Mutating a nanobody against an Atribacteria nucleotidyltransferase domain protein

The target is the polymerase beta nucleotidyltransferase domain-containing protein of Candidatus Atribacteria bacterium RBG_16_35_8.

Target sequence: MKATAVYKKREEEILDKIVSLLKEDIKPNRILLFGSRAVGKYNPGSDFDIAVDGKKIDVRRMRELKEKLEEVLGLHKVDIIFLESVDKEFENIILRRGKILYERCT

Starting nanobody, numbered sequentially along the chain: QVQLVESGGGLVQPGGSLRLSCAASGFDFSDYAMNWYRQVPGQGLEWVTSIFITGTTDYADSVKGRFTVSRDNPKSTVSLQMNSLKPEDTGVYYCMAKRYGPDPEEHWGQGTQVTVSS

Modelled complex:
């Protein structure tokens, strides 16, 4: 297996873990990947930039969530934002350039 | 030409199992979330399960623990393993592919009949 294929498989595994934790913990309407990874212009060390369409959680809960995420992410870093907390222009950029990783169907 | 073709439906006794399959063509399968819906006699269309591009799954409460969805991106197929079938699972099962973003797309199959009866 080539190094590129192994790296892509690992990225998908990391994203699945992120989505699973966020889905259960926050119960969001949508989870999106944005930033360099979403547009394919990234390197192995790039952050995972994640946007949540859902109710913003308080600072204490966010710290607890990030601690759980760090346990599964190893050396990678995740940046989580809530769409309700960003200005309209940035929200539009995320929605245009991002990838939907999860959407609640109920 | 976009096409979704379901197969694997049939008649089965209560408690039995079926495996549905949905073969996709004419689009980049790996960019789409895949969904199963069912039309139950005398009722509207009901969401059953979804599998997203990362492999994350979600299930309606009525099927959780009994049904398992999976996808095979190289083969452009999604499958639904249905165990412990009940008469209330009877219906026409539809495969649906959905892409999000500025140009969202939905594609529907024609459905496959599942009948759970003595």
């Amino acid at each position: 297996m080539k190094a590129t294929a192994v790296y892509k498989k690992r990225e998908e595994e990391i994203l699945d873990k992120i989505v699973s934790l966020l889905k259960e913990d926050i119960k969001p309407n949508r989870i999106l990947l944005f930033g360099s990874r979403a547009v394919g212009k990234y390197n192995p060390g790039s952050d995972f930039d994640i946007a949540v369409d859902g109710k913003k959680i308080d600072v204490r809960r966010m710290r607890e969530l990030k601690e759980k995420l760090e346990e599964v992410l190893g050396l990678h870093k995740v940046d989580i934002i809530f769409l309700e907390s960003v200005d309209k222009e940035f929200e539009n950029i995320i929605l245009r350039r991002g990838k939907i990783l999860y959407e609640r169907c109920t | 030409q976009v096409q979704l073709v379901e197969s694997g439906g049939g008649l089965v006794q209560p408690g039995g199992s079926l495996r549905l399959s949905c073969a996709a063509s004419g689009f980049d399968f790996s960019d789409y979330a895949m969904n199963w819906y069912r039309q139950v006699p005398g009722q509207g269309l009901e969401w059953v399960t979804s599998i997203f591009i990362t492999g994350t799954t979600d299930y309606a409460d009525s099927v959780k623990g009994r049904f398992t969805v999976s996808r095979d991106n190289p083969k452009s197929t999604v499958s639904l393993q249905m165990n412990s079938l009940k008469p209330e699972d009877t219906g026409v099962y539809y495969c649906m592919a959905k892409r999000y973003g500025p140009d969202p797309e939905e594609h529907w199959g024609q459905g496959t009949q599942v009948t759970v009866s003595s």

Nothing here is measured in a lab, and every structure and outcome is a computed prediction.

Trial 1 makes T56P and T57V in CDR2, and the design ranks worse than the start. The binder's Thr56 hydrogen-bonds to the target's Asp16 and rests against Val19, while the backbone of its Thr57 hydrogen-bonds to the target's Lys23. Proline removes a hydroxyl and constrains the backbone, which could disturb both bonds. The model cannot place the variant reliably, and the two effects cannot be separated.

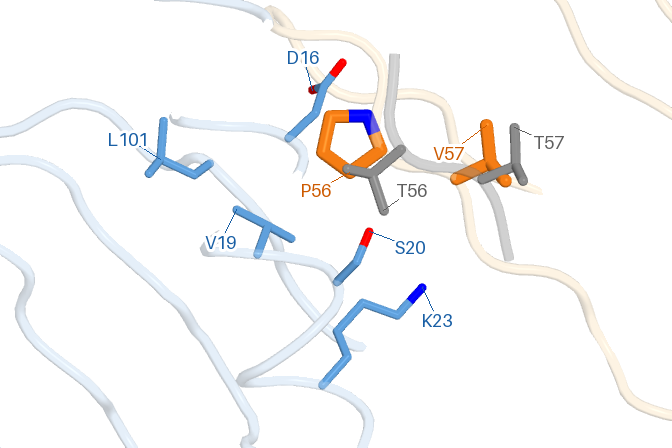
T56P and T57V near the target's Asp16, Val19 and Lys23, with old side chains gray, new ones orange and target residues blue. Each close-up shows one of several predicted models, with close polar atoms joined by dashes; the text follows the consensus of the predictions, so the two can differ.

Trial 2 pairs F52G with I53Y, for a predicted loss. The binder's Phe52 lies against the target's Tyr102 and Glu103, and its Ile53 only grazes the target's Ile100 and Leu101, all on a strand. Glycine gives up the ring, while tyrosine adds bulk next door. No dependable binding position emerges to show whether one makes up for the other.

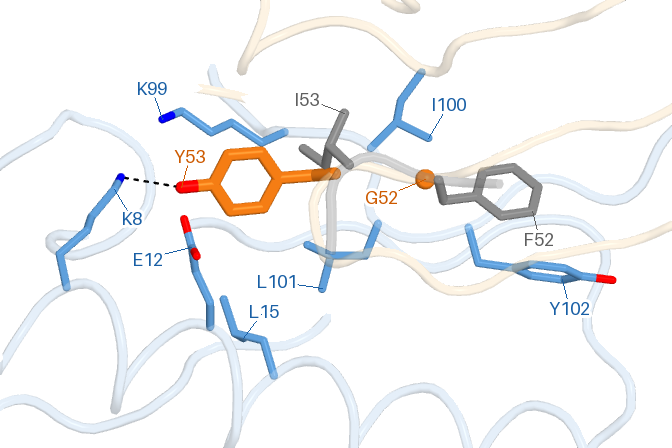
F52G and I53Y beside the target's Ile100, Leu101 and Tyr102.

Trial 3 takes F52G alone, and the modelled interaction gets weaker. The variant's placement is again uncertain, but losing the phenylalanine is evidently enough to hurt. Its ring probably supplies useful buried surface against the target's Tyr102 and Glu103, and glycine may also loosen the loop.

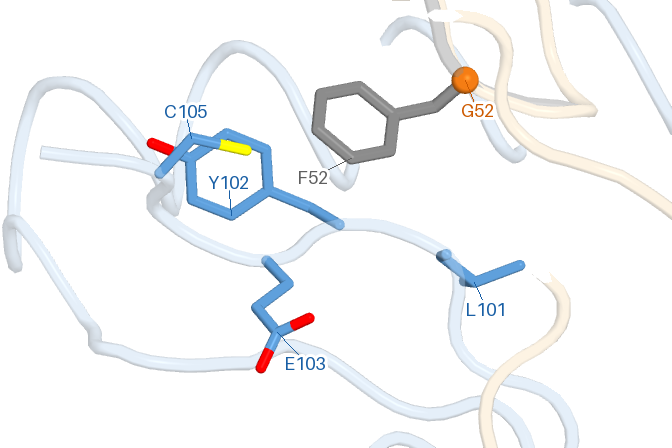
F52G laid onto the earlier design's pose, by the target's Leu101, Tyr102 and Glu103.

Trial 4 combines S50D in CDR2 with P102Q in CDR3, giving a poorer predicted binder. The binder's Ser50 brushes the target's Cys105, and its Pro102 is at the edge of the target's helical Leu95 and Arg96. The model finds no settled arrangement for the variant, and such faint starting contacts do not explain the loss.

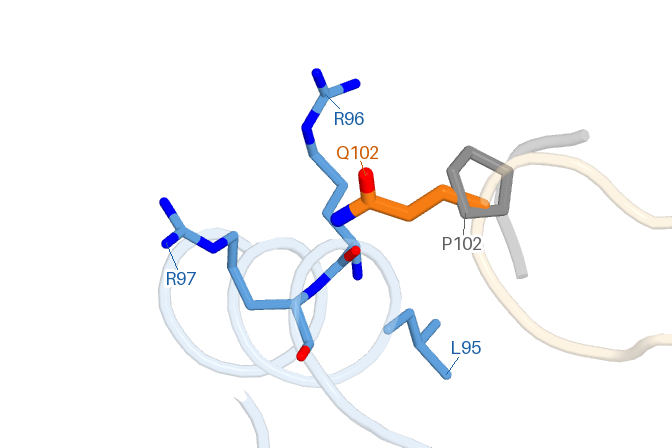
P102Q laid onto the earlier design's pose, near the target's Leu95, Arg96 and Arg97.

With I53V in trial 5, the design is less likely to bind, by the model. Valine is one carbon smaller than isoleucine, which only just reaches the target's Ile100 and Leu101. That reach may matter to a marginal interface, though the shortened variant is placed too uncertainly to confirm it.

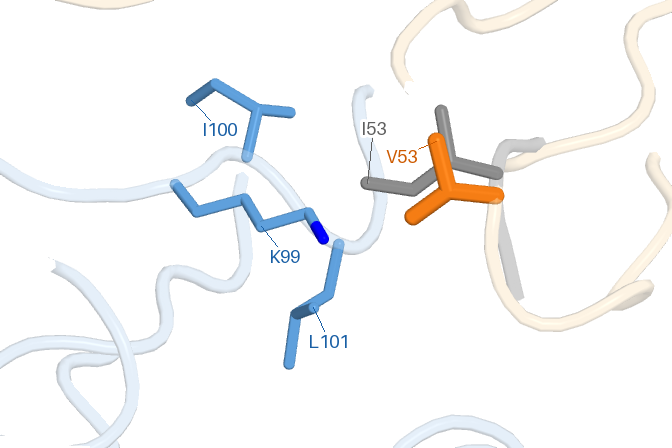
I53V next to the target's Lys99, Ile100 and Leu101.

Trial 6 introduces T54K and P102D, and it ranks worse. The binder's Thr54 in CDR2 lightly touches the target's Leu15, Asp16 and Leu101. Lysine could in principle pair with that Asp16, and the new aspartate with the target's Arg96, but no reliable complex supports either pairing. Either mutation could be responsible.

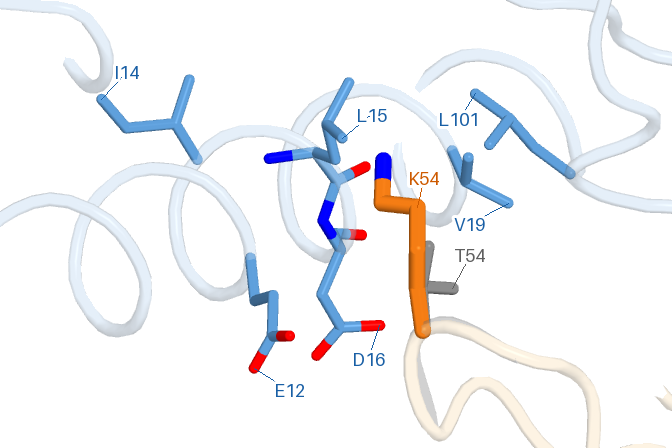
T54K laid onto the earlier design's pose, among the target's Glu12, Leu15, Asp16 and Leu101.

Trial 7, T54D, brings a predicted loss and leaves the binding position unresolved. Aspartate would put a negative charge beside the target's Asp16 and the nonpolar Leu15 and Leu101. Taken with the lysine variant, this suggests that the site suits a small, neutral side chain, although only the aspartate is tested alone.

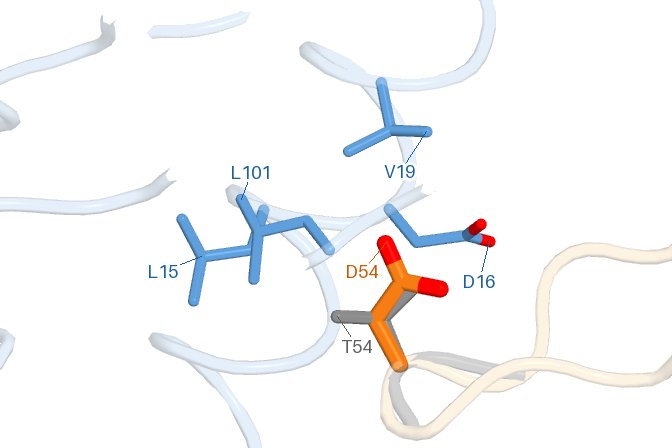
T54D laid onto the earlier design's pose, facing the target's Leu15, Asp16 and Leu101.

Trial 8 makes Y100W in CDR3, and the modelled interaction gets stronger. Like the tyrosine, the binder's Trp100 sits against the target's Ile100 and Glu103 and hydrogen-bonds to Glu103, presumably through its ring NH. The partners are unchanged, so the contacts alone do not explain the gain. Y100W is carried forward in the best design so far.

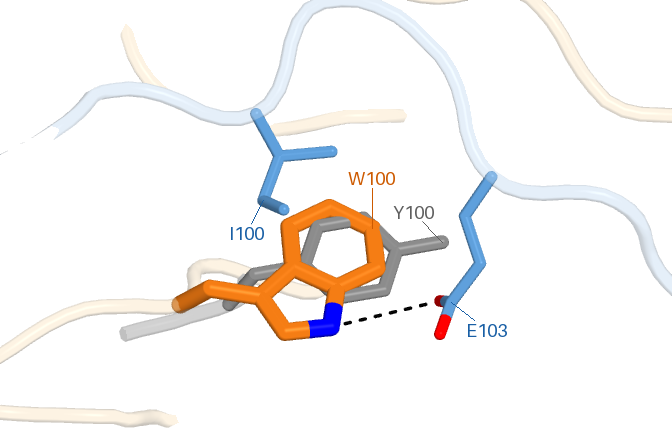
Y100W against the target's Ile100 and Glu103.

Trial 9 adds T56S to that design, which then ranks far worse. The binder's Thr56 still bonds to the target's Asp16 and touches Val19. Serine keeps the hydroxyl but lacks the methyl group, and the model no longer settles on a complex. In this version of the interface, the methyl may help seat CDR2 against the target.

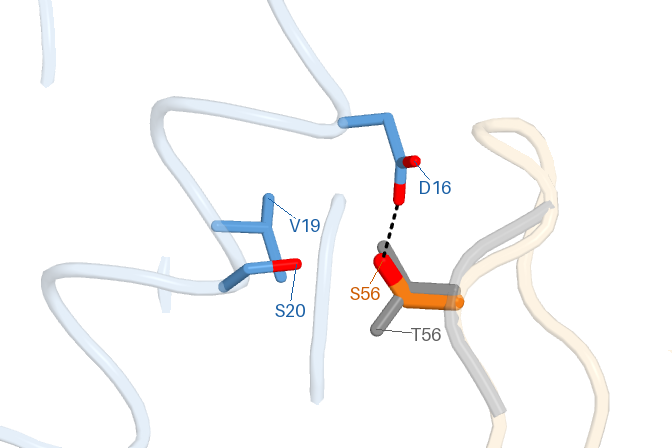
T56S near the target's Asp16, Val19 and Ser20.

In trial 10, F52M and T57Q together cause a large predicted loss. The binder's Phe52 now spans the target's Leu101, Tyr102 and Glu103, and the backbone of its Thr57 bonds to the target's Lys23. Flexible methionine may be a poor substitute for a flat ring, in keeping with the glycine result. The variant's position is unreliable, however, and the glutamine may share the blame.

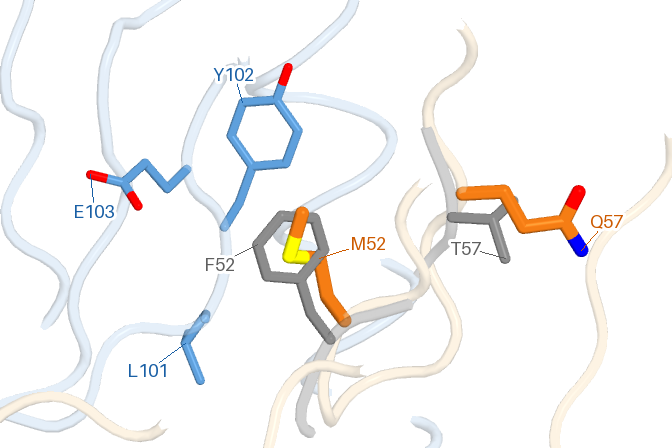
F52M and T57Q, with the target's Leu101, Tyr102 and Glu103.

Trial 11 joins D31Y in CDR1 to T56K, and the result is a much poorer predicted binder. The binder's Asp31 is just within reach of the target's Lys99, so tyrosine removes a complementary charge. Lysine replaces the short threonine that fits by the target's Asp16 and Val19. Both are plausible costs, but there is no trustworthy placement to distinguish them.

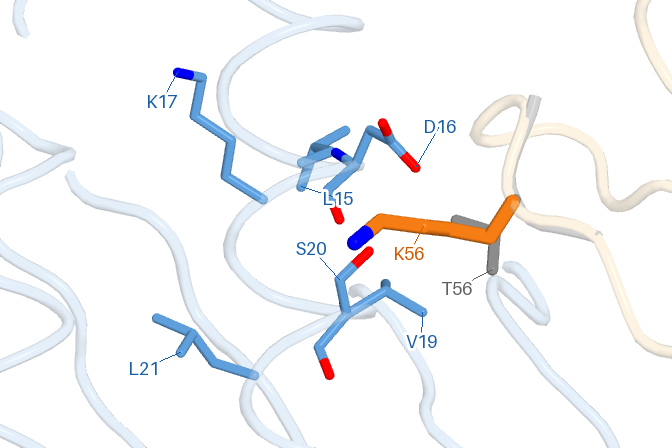
T56K laid onto the earlier design's pose, by the target's Asp16, Val19 and Ser20.

S50F and D58Y, in trial 12, make the design far less likely to bind, by the model. The binder's Asp58 in CDR2 forms a salt bridge with the target's Lys23, and both touches and hydrogen-bonds to the target's Tyr102. Tyrosine cannot keep the salt bridge, and phenylalanine may crowd the spot where the binder's Ser50 grazes the target's Cys105. The variant finds no clear position.

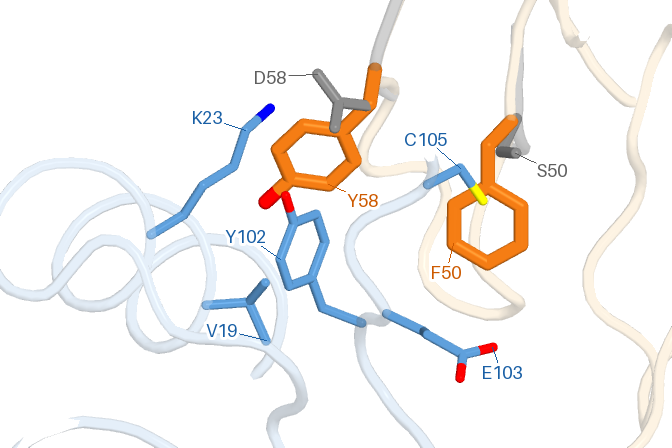
S50F and D58Y laid onto the earlier design's pose, near the target's Lys23, Tyr102 and Cys105.

Trial 13 makes W100A, a predicted gain. Alanine keeps contact with the target's Ile100 but gives up the tryptophan's packing and hydrogen bond with Glu103, and the wider interface shifts. The binder's Asp31 gains a salt bridge with the target's Lys99, its Phe52 reaches the target's Ile100, and its Gly101 forms a backbone-to-backbone hydrogen bond with the target's Leu95. Meanwhile the binder's Thr54 and Thr56 stop packing against the target's Asp16 and Val19 respectively, and its Thr57 loses the bond to the target's Lys23.

Since tryptophan outranks tyrosine, smaller is not simply better here. Removing the ring altogether seems to allow a different fit, with CDR3 closer to the target's Leu95. Ala100 replaces Trp100 in the best design so far.

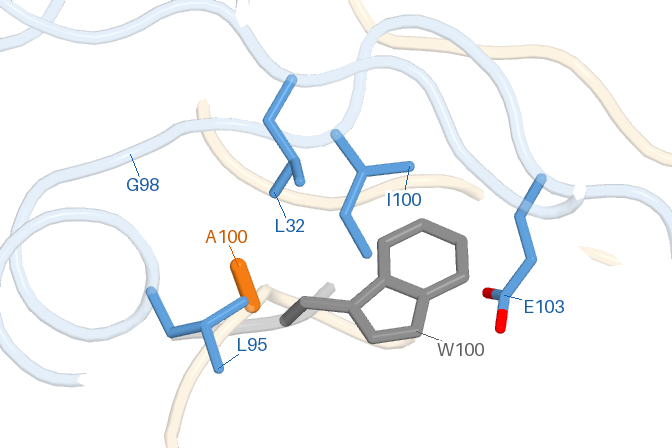
W100A with the target's Leu32, Leu95, Gly98, Ile100 and Glu103.

Trial 14 makes D58W, and the modelled interaction gets much weaker. By this stage the binder's Asp58 has only its hydrogen bond to the target's Tyr102, without the Lys23 salt bridge. Tryptophan cannot accept that bond and needs far more room. Either could explain why the model fails to place it securely.

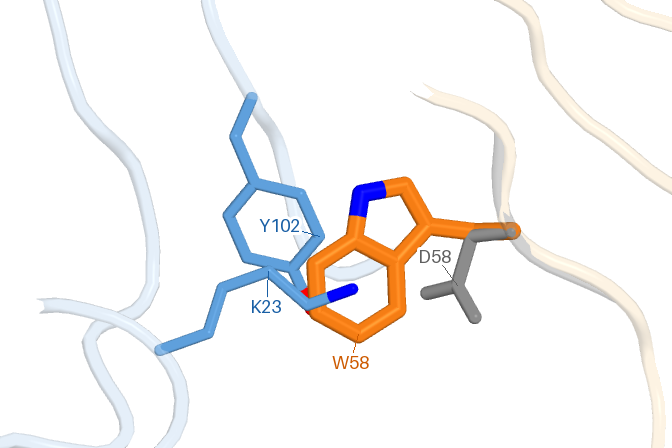
D58W laid onto the earlier design's pose, beside the target's Lys23 and Tyr102.

Trial 15 couples D58M with R99V in CDR3 and ranks far worse, with no well-defined complex. Methionine is a poor replacement for aspartate's bond to the target's Tyr102, while the binder's Arg99 has only a glancing contact with the target's Ile100 to lose. Every replacement of Asp58 accompanies a large loss, which points to that position without clearing the valine.

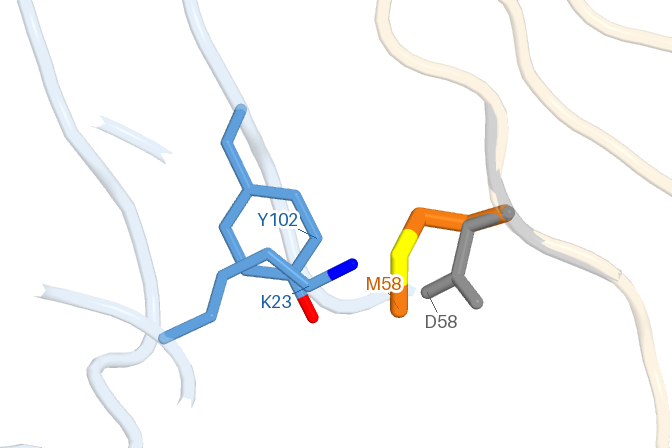
D58M laid onto the earlier design's pose, near the target's Lys23 and Tyr102.

Trial 16 combines T56S with P102I, giving a better predicted binder. The binder's residue 56 loses its hydrogen bond to the target's Asp16 and now only skims Asp16 and Leu101. Its residue 102, which as proline has come to rest on the target's Leu95 and Arg96, meets Asn92 on the same helix as isoleucine.

T56S alone is a large predicted loss in trial 9, so isoleucine is tempting to credit. But W100A has since ended the threonine's contact with the target's Val19, which may make its methyl dispensable, and neither mutation is isolated in this background. Both are kept.

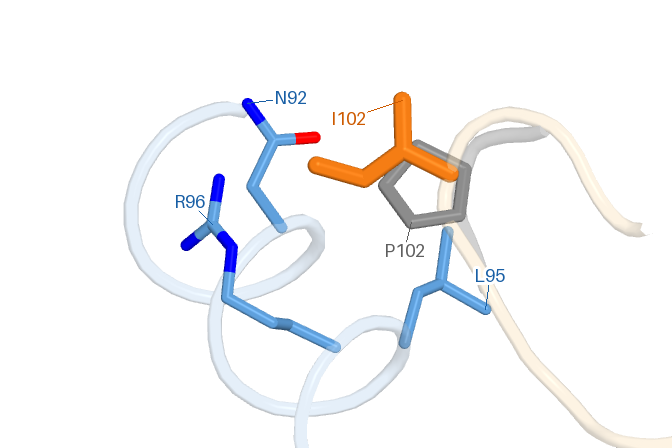
P102I along the target's Asn92, Leu95 and Arg96.

Trial 17 makes A33T in CDR1 and D103T in CDR3, and the design ranks better. The binder's Thr33 just reaches the target's Ile100, where alanine makes no lasting contact. Its residue 103 has no stable contact with the target before or after. A little extra packing or a change in loop shape might help, but the contacts explain little. Both mutations are carried forward.

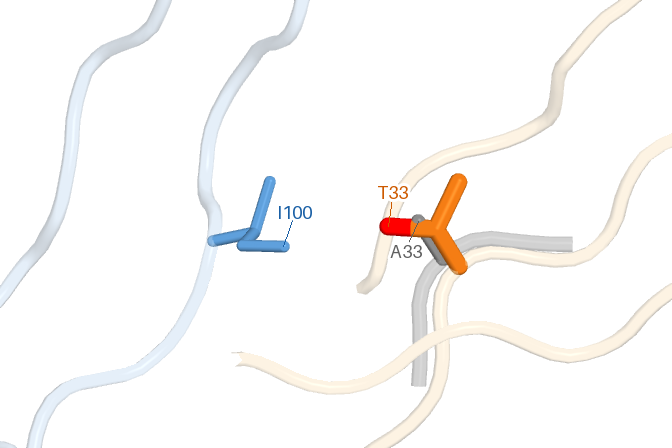
A33T beside the target's Ile100.

The design from trial 17 is the best overall. It differs from the start by A33T, T56S, Y100A, P102I and D103T, ranks far better, and has a confidently predicted interface.

Final sequence: QVQLVESGGGLVQPGGSLRLSCAASGFDFSDYTMNWYRQVPGQGLEWVTSIFITGSTDYADSVKGRFTVSRDNPKSTVSLQMNSLKPEDTGVYYCMAKRAGITPEEHWGQGTQVTVSS

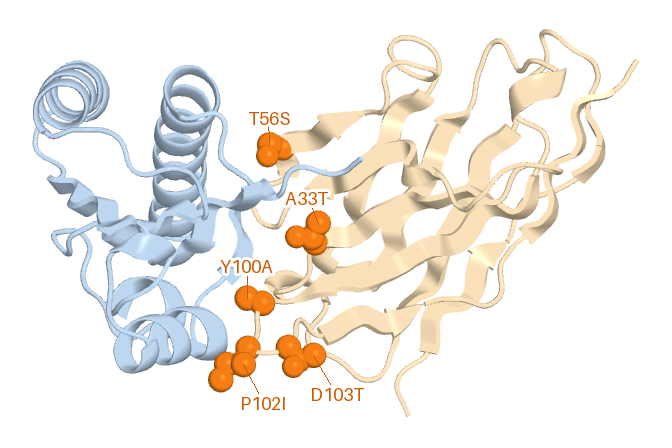
The whole final complex, with the target pale blue, the binder pale orange and side chains that differ from the start as orange spheres.

The predictions favor a binder that covers the target's strand from Lys99 to Glu103, with nonpolar side chains in the middle and complementary charges at the ends. The binder's aromatic Phe52 covers the target's Leu101, Tyr102 and Glu103, and its Ile53 lies on Lys99 and Leu101. Its Asp31 pairs with the target's Lys99 and its Lys98 with Glu103, while framework Trp47 rests on the target's Cys105. Lys98 and Trp47 are never varied, so their roles rest on contacts alone.

On the flanking helices, the predictions favor a small, neutral hydroxyl residue at binder position 54, where threonine touches the target's Glu12 and Leu15 and hydrogen-bonds to Asp16. In CDR3 they favor alanine at 100 against the target's Ile100, with Gly101 bonding to the backbone of the target's Leu95. Nonpolar Ile102 against the target's Asn92 also fits, though it is only tested alongside another mutation.

The predictions argue against removing the binder's Phe52 ring, shortening Ile53 or adding charge at 54. They also disfavor large, uncharged replacements for Asp58, even though it is not among the final design's main contacts. Position 56 needs rechecking whenever the fit shifts, since serine there appears in both a large predicted loss and the best design.